The target was glutathione peroxidase, with the sequence MGRAGVGSPRRRRQRCQSRGRRRPRAPRRRKAPACRRRRARRRRKEPCPRSLGPEIHECPESQDPCASRDDWRCARSMHEFSAKDIDGHMVNLDKYRGFVCIVTNVASQGKTEVNYTQLVDLHARYAECGLRILAFPCNQFGKQEPGSNEEIKEFAAGYNVKFDMFSKICVNGDDAHPLWKWMKIQPKGKGILGNAIKWNFTKFLIDKNGCVVKRYGPMEEPLVIEKDLPHYF

The starting nanobody, numbered sequentially along its chain, was QVKLEESGGGLVQAGGSLRLSCAASGSLSSFDDIGWFRQAPGKEREFVADIYIIDDTPYYADSVKGRFTIYRDNYKNTVYLQMNSLKPEDTAVYYCNAINFPEMELYWGQGTQVTVSS

Structure prediction before any mutation:
């Protein structure tokens, strides 16, 4: 019996897409130099890894029963979902077919420097290989993402983010975005401390067919993902 | 040095109630997340419920939603699990768990037995 996510509603009328209190621009401390270990990895110009062979795979079945065709539980891949980008435009995620994706919930406070810096670095080095990063702001953990989508976009621009930013959402509870509900019940999307998202910067690795192939907890820095990427390109 | 002590377990008839307590030796405010897991004989440990300390937001496993309630008492430095409408399937050792994400620290209690008879 898997955990299909936390179903309890929020008593605080906390809307995951609500505009929290506007935050001032990131603290000055957050403007620390960005170029630690700058191109130390001389392998930037190496040919992109080739996949180990063409595999046409349906994603492994979830253990949760599918109630109806419109139920998020019935989805077979990430590509069946849609989400609003940070500018409010609906994006059909089938555009990511054939790309390896990192899907992560983000915040503007907390351990932002390590996570944003490393995600930007991975994207810069592997986008040509087919890596895409989908970042979903979420205010459910420590209230560390209180800003509006516009404020969050500005914060991300301070890190020179070139990957895909989405509109703020919930990732746990009845109001969680269907993609996040779906990822958490996938065989490879389950967490070792329960399936609910436990903190900011949880990451899911999604293969070219839209299947969840690994989950990384908030204690795992983005660069940990790098060693797994060649397997899925 | 942080210790989590569970109490409140025991034997109860099906349909009955129990309240588990998890007392922390330090301040609860030093944690981000405190919760409960359970392990029945021969089964893997499974998530039951947790609560985030910053705003008291609770989460529940589907199998207990509507029957169990997690809450804390800041005055007593204790997290409670109120278990109502207990079923034999709820029989397990219940473990308290606390997490501090900034320090990457994870703590477990020793467990308390809950037995629900038919």
């Amino acid at each position: 019996m898997g955990r299909a996510g936390v179903g309890s509603p929020r008593r605080r009328r906390q809307r995951c897409q609500s505009r929290g209190r506007r935050r001032p621009r990131a603290p000055r401390r957050r403007k620390a130099p960005a170029c630690r270990r700058r191109r130390a990895r001389r392998r930037r110009k190496e040919p992109c890894p080739r996949s180990l062979g063409p595999e046409i795979h349906e994603c492994p079945e979830s253990q949760d029963p599918c109630a109806s065709r419109d139920d998020w539980r019935c989805a077979r891949s990430m590509h069946e979902f849609s989400a609003k980008d940070i500018d409010g435009h609906m994006v059909n995620l089938d555009k990511y077919r054939g790309f390896v994706c990192i899907v992560t919930n983000v915040a503007s406070q907390g351990k932002t420097e390590v996570n944003y810096t490393q995600l930007v670095d991975l994207h810069a080095r592997y986008a040509e290989c087919g890596l895409r990063i989908l970042a979903f702001p979420c205010n459910q953990f420590g209230k560390q993402e209180p800003g509006s989508n516009e404020e969050i976009k500005e914060f991300a621009a301070g890190y020179n983010v070139k990957f895909d930013m989405f509109s703020k959402i919930c990732v746990n509870g009845d109001d969680a975005h269907p993609l996040w509900k779906w990822m958490k019940i996938q065989p490879k999307g389950k967490g070792i401390l329960g399936n609910a998202i436990k903190w900011n910067f949880t990451k899911f690795l999604i293969d070219k067919n839209g299947c969840v192939v690994k989950r990384y907890g908030p204690m795992e820095e983005p660069l940990v993902i790098e060693k797994d990427l060649p397997h899925y390109f | 040095q942080v210790k989590l002590e569970e109490s409140g377990g025991g034997l109860v008839q099906a349909g009955g109630s129990l309240r588990l307590s998890c007392a922390a030796s330090g301040s609860l405010s030093s944690f981000d997340d405190i919760g409960w897991f359970r392990q029945a004989p021969g089964k893997e440990r499974e998530f039951v419920a947790d609560i985030y300390i910053i705003d008291d937001t609770p989460y529940y496993a589907d199998s207990v939603k509507g029957r169990f309630t997690i809450y804390r008492d800041n005055y007593k430095n204790t997290v409670y699990l109120q278990m109502n409408s207990l079923k034999p399937e709820d029989t397990a050792v219940y473990y308290c768990n606390a997490i501090n994400f900034p320090e990457m620290e994870l703590y477990w209690g020793q467990g308390t037995q809950v037995t629900v008879s038919s």

All structures and binding effects described here came from computation rather than experiment.

The first variant changed the binder's aspartate 33 to glutamate and tyrosine 59 to methionine. It was predicted to be neutral, so the starting sequence remained the working design. In CDR1, the longer Glu33 preserved the salt bridge to target Lys198. In CDR2, Tyr59 had rested against target Asn172, whereas Met59 met Leu193 in a different pose.

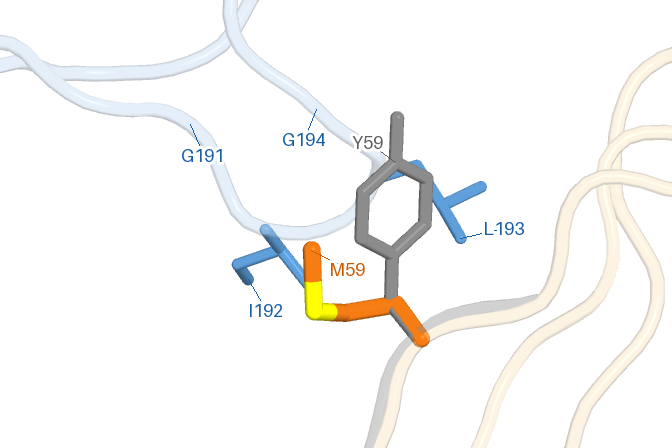
Tyrosine 59 to methionine beside target Ile192, Leu193 and Gly194, with the old side chain gray, the new orange and the target blue. These views use one predicted model apiece and draw its polar contacts as dashes; the text goes by what most predictions agree on, which may be fewer bonds.

Changing proline 58 to threonine and proline 102 to aspartate ranked far higher and gave a new working design. Position 58 in CDR2 had no stable contact before or after. In CDR3, the backbone hydrogen bond from Pro102 to target Lys111 gave way to glancing contacts with Gly110, Lys111, Gln144 and Trp199. Binder Tyr52 also lost its bond to the target's Ile197 backbone. These contacts did not explain the gain, although removing the prolines may have let the loops settle differently.

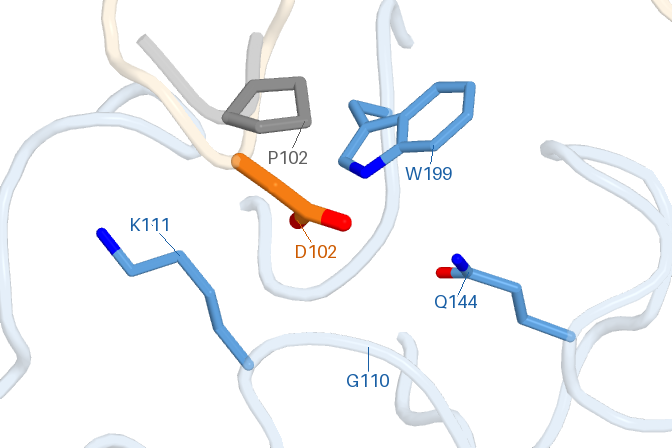
Proline 102 to aspartate, near target Gly110, Lys111, Gln144 and Trp199.

Phenylalanine 101 to tryptophan was predicted to be deleterious and was dropped. Both CDR3 rings lay against target Lys198, Trp199, Pro218 and Met219. The pose shifted, perhaps to accommodate the larger indole, and binder Tyr52 lost its hydrogen bond to the Lys198 backbone.

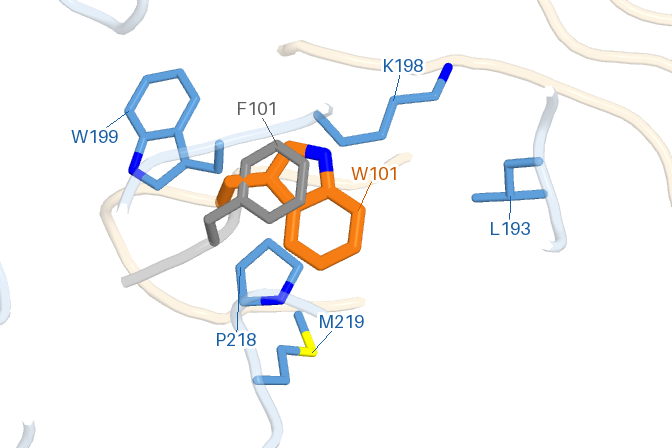
Phenylalanine 101 to tryptophan, among target Lys198, Trp199, Pro218 and Met219.

A variant combining aspartate 33 to glycine, tyrosine 52 to histidine, isoleucine 54 to threonine and leucine 106 to tyrosine ranked far lower and was discarded. It could not be placed reliably on the target. Previously, Asp33 had paired with target Lys198, Tyr52 had lain against Phe141 and Trp199, and Ile54 had met Gly142, while Leu106 in CDR3 had no consistent partner. Lost charge pairing and packing were plausible causes, but no change was isolated.

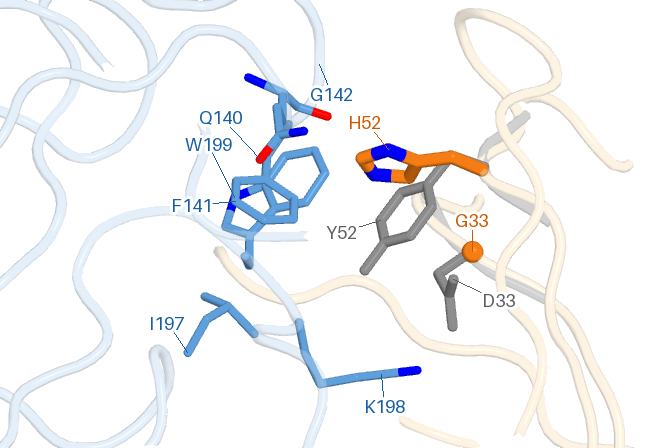
Tyrosine 52 to histidine and aspartate 33 to glycine, overlaid on the earlier pose near target Phe141, Lys198 and Trp199.

Aspartate 32 to serine with aspartate 102 to arginine was inferior by the score and was not kept. Ser32 in CDR1 gave up the contact with target Trp199, which Arg102 now lay against. The shifted binder gained packing on target Leu193, Gly194 and Pro218, but this apparently did not offset the losses, which included the bond from its Tyr52 to the Lys198 backbone.

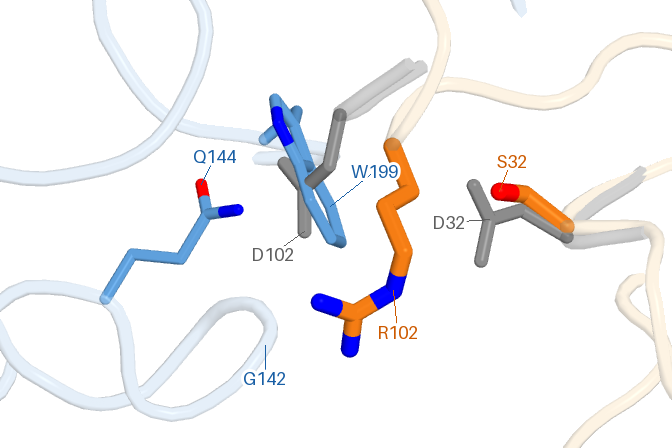
Aspartate 102 to arginine and aspartate 32 to serine, near target Gly142, Gln144 and Trp199.

Changing aspartate 50 to tyrosine and aspartate 55 to tryptophan, both in CDR2, was predicted to be strongly deleterious and was rejected. Asp50 had formed a salt bridge with target Lys198, and Asp55 had grazed Lys143. No dependable pose emerged, possibly because bulky neutral rings were poor substitutes for acids facing these lysines.

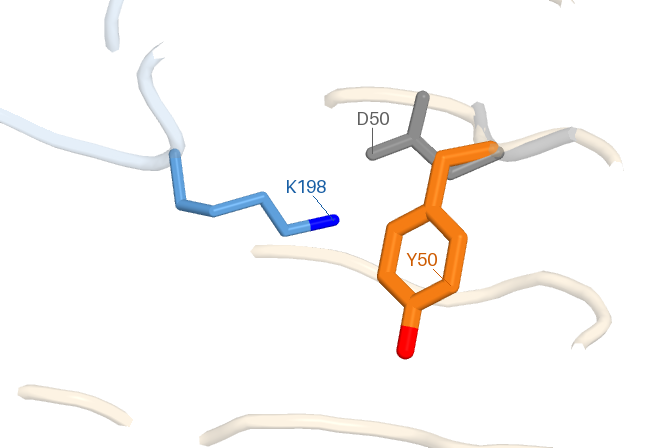
Aspartate 50 to tyrosine, overlaid on the earlier pose beside target Lys198.

Asparagine 100 to glutamate with aspartate 102 to arginine ranked far lower, leaving the working design unchanged. Asn100 had only brushed target Met219, and the contacts of Asp102 were similarly faint. The variant's placement was uncertain, and these marginal CDR3 contacts did not account for so large a fall.

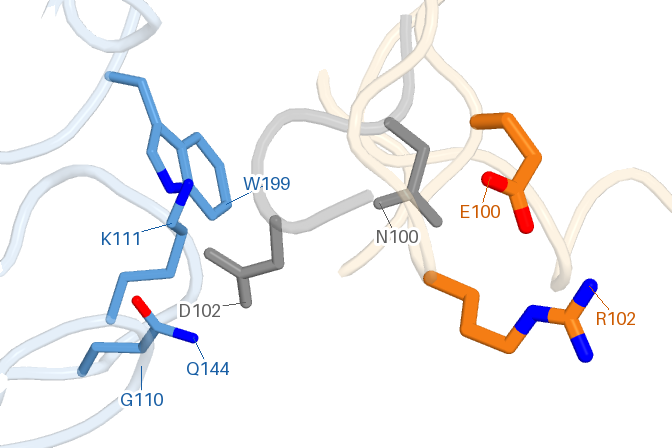
Aspartate 102 to arginine and asparagine 100 to glutamate, overlaid on the earlier pose near target Lys111, Gln144 and Trp199.

Tyrosine 59 to proline ranked lower and was set aside. The binder moved, and the ring's contact with target Asn172 was not replaced. Proline offers little reach and restricts the backbone, and either property could have contributed.

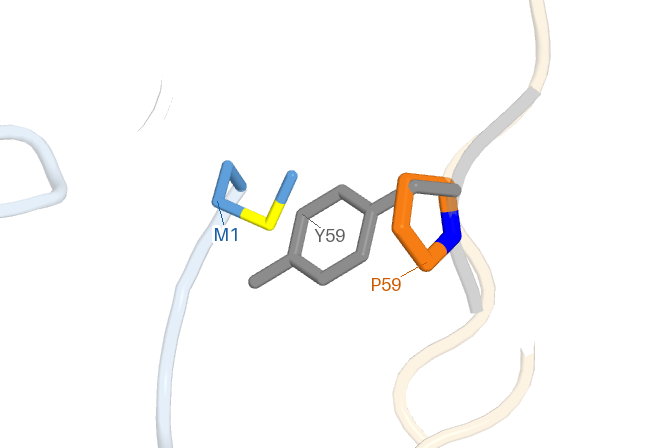
Tyrosine 59 to proline, shown with target Met1.

Isoleucine 54 to serine was predicted to be beneficial and entered the working design. Ser54 relinquished the packing against target Gly142, but in the adjusted pose binder Tyr59 hydrogen-bonded to target Asn172, and binder Asp102 to target Trp199. Removing a branched hydrophobic group may have allowed this better fit elsewhere.

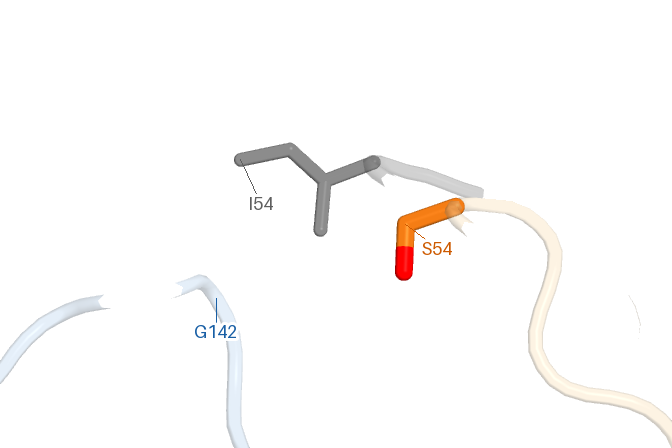
Isoleucine 54 to serine, beside target Gly142.

The next variant changed serine 30 to arginine, tyrosine 52 to phenylalanine, serine 54 to aspartate and threonine 57 to alanine. It was superior by the score, and all four changes were carried forward. Asp54 formed a salt bridge with target Lys143. Phe52, lacking the hydroxyl, lost the bond to the target's Lys198 backbone and lay against Phe141 and Lys198 instead of Lys198 and Trp199. Binder positions 30 and 57 still had no lasting contacts, and Tyr59 lost its hydrogen bond. The new charge pair may have outweighed the lost bonds, though it was not tested alone.

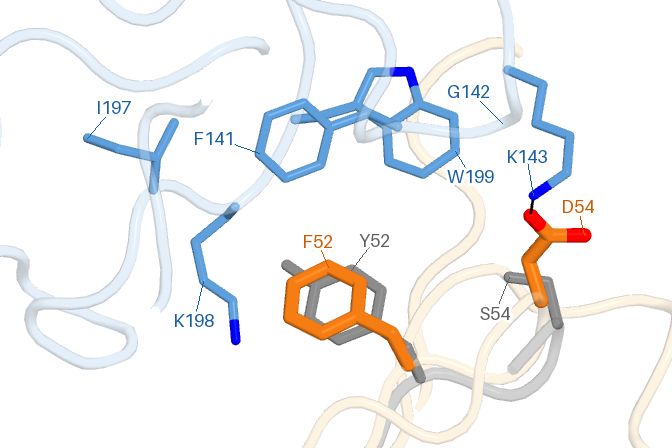
Tyrosine 52 to phenylalanine and serine 54 to aspartate, near target Phe141, Lys143, Lys198 and Trp199.

Tyrosine 59 to phenylalanine ranked about level with the working design and was not adopted. Either ring rested on target Asn172 and Ala196, suggesting that the hydroxyl added little in this pose.

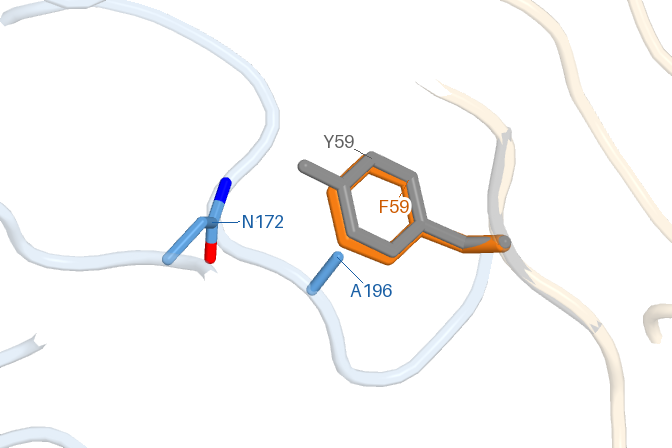
Tyrosine 59 to phenylalanine, beside target Asn172 and Ala196.

For leucine 28 to isoleucine, the prediction was neutral, and leucine stayed. Neither isomer at this CDR1 position engaged the target consistently.

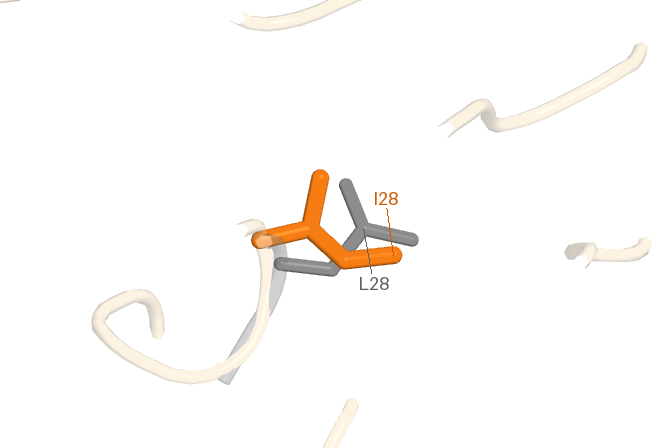
Leucine 28 to isoleucine, with no target residue near enough to draw.

Together, aspartate 50 to glutamine, aspartate 54 to glutamine, tyrosine 59 to serine and aspartate 102 to tyrosine were far inferior by the score and were discarded. The neutral glutamines lost the salt bridges to target Lys198 and Lys143, although Gln54 bonded to the Gly142 backbone. Ser59 merely skimmed target Ala196. Tyr102 traded hydrogen bonds with target Gln144 and Trp199 for packing on Gly110 and Lys111 and a backbone bond to Lys111. Stripping acids from a surface facing lysines probably mattered, but the individual costs could not be separated.

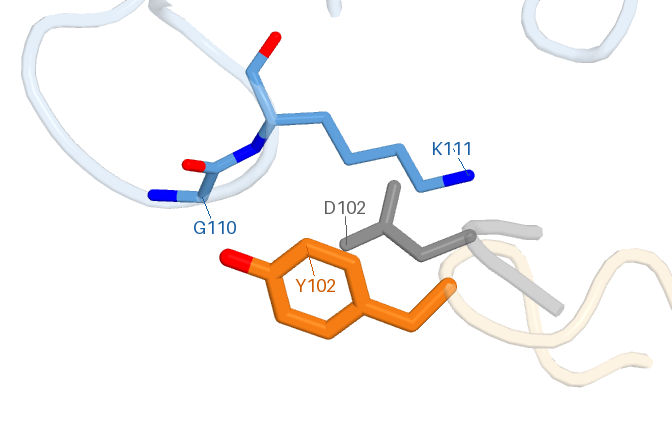
Aspartate 102 to tyrosine, beside target Gly110 and Lys111.

Changing aspartate 32 to asparagine and aspartate 33 to threonine ranked higher, and this variant became the working design. Asn32 stayed against target Trp199, on which binder Asp102 now also packed. Thr33 gave up the salt bridge to target Lys198. That lysine remained paired with binder Asp50, which may have made another acid unnecessary.

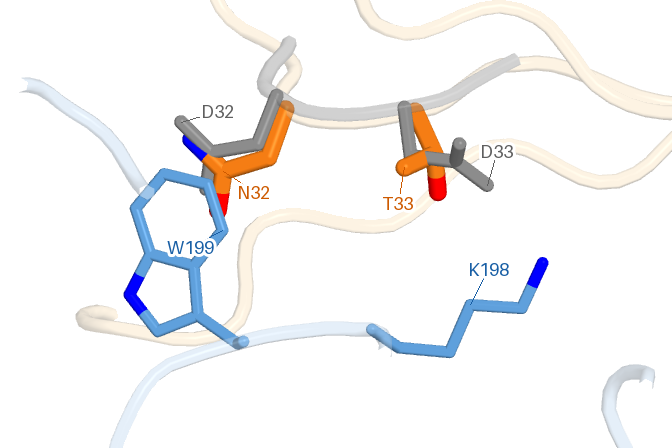
Aspartate 32 to asparagine and aspartate 33 to threonine, near target Lys198 and Trp199.

Aspartate 50 to asparagine with phenylalanine 52 to tyrosine was predicted to be strongly deleterious and was not retained. Tyr52 recovered contact with target Trp199 and the bond to the Lys198 backbone, but Asn50 kept only a faint contact with Lys198 in place of the salt bridge. Since earlier working designs had accommodated tyrosine, and asparagine resembles aspartate in size, the missing charge was the likelier cause.

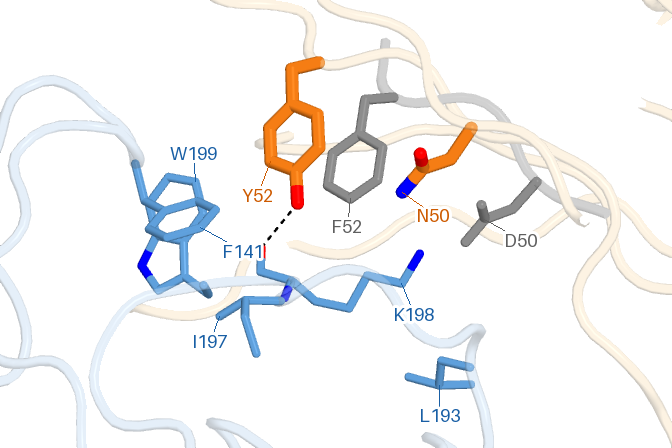
Phenylalanine 52 to tyrosine and aspartate 50 to asparagine, near target Phe141, Lys198 and Trp199.

A variant with isoleucine 99 changed to leucine and phenylalanine 101 to glutamate ranked far lower and was rejected. Ile99 had packed against target Leu193, whereas Leu99 only grazed Lys198. Glu101 kept contact with target Trp199 but lost Lys198, Pro218 and Met219, and binder Asp102 lost its bond to Gln144 as the pose moved. A carboxylate was probably ill suited to the largely nonpolar patch that the ring had covered.

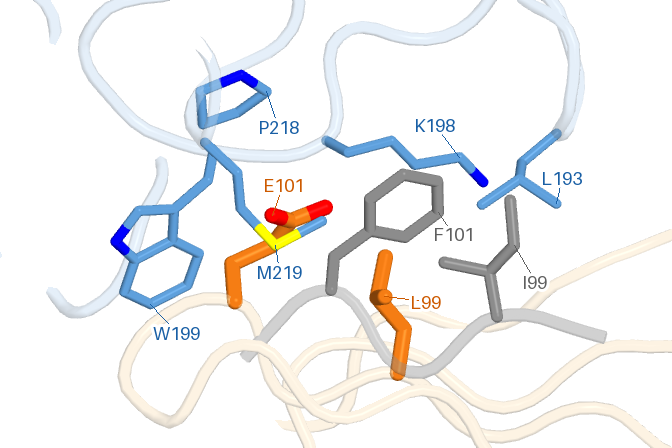
Phenylalanine 101 to glutamate and isoleucine 99 to leucine, among target Leu193, Lys198, Trp199, Pro218 and Met219.

The best design overall carried Arg30, Asn32, Thr33, Phe52, Asp54, Ala57, Thr58 and Asp102. It ranked far higher than the start and had a confidently predicted interface. Its sequence was QVKLEESGGGLVQAGGSLRLSCAASGSLSRFNTIGWFRQAPGKEREFVADIFIDDDATYYADSVKGRFTIYRDNYKNTVYLQMNSLKPEDTAVYYCNAINFDEMELYWGQGTQVTVSS

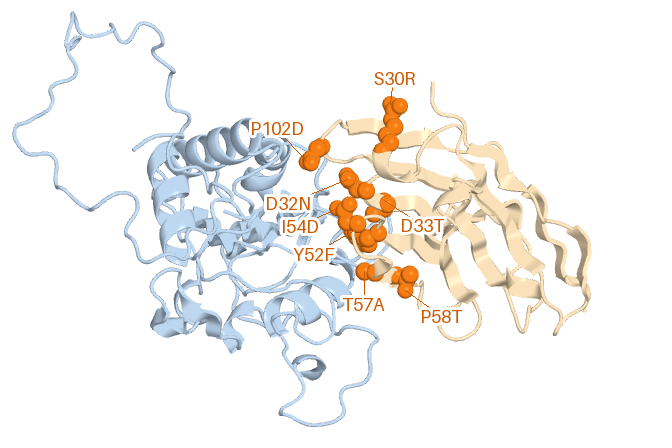
The final complex, with the target pale blue, the binder pale orange and side chains differing from the start as orange spheres.

Overall, the predictions favored a binder built around target Lys198 and Trp199. An acid at binder position 50 paired with the lysine, flanked by Phe52, which also met target Phe141, and Phe101, which covered target Trp199, Pro218 and Met219. Aspartate at 102 supplied hydrogen bonds to target Gln144 and Trp199, and an aromatic ring at 59, with or without a hydroxyl, rested on target Asn172 and Ala196. The binder's hydrophobic Phe37, Phe47 and Ile99 gathered around target Leu193, while its Met104 met Met219. Neutral polar residues sufficed at 32 and 33. Position 54 suited a small polar or acidic residue, although the Lys143 salt bridge was not among the final contacts. The predictions disfavored tryptophan at 101 and proline at 59. On the less direct evidence of combined changes, they also argued against glutamate at 101, arginine or tyrosine at 102 and, most consistently, removing the charge at 50.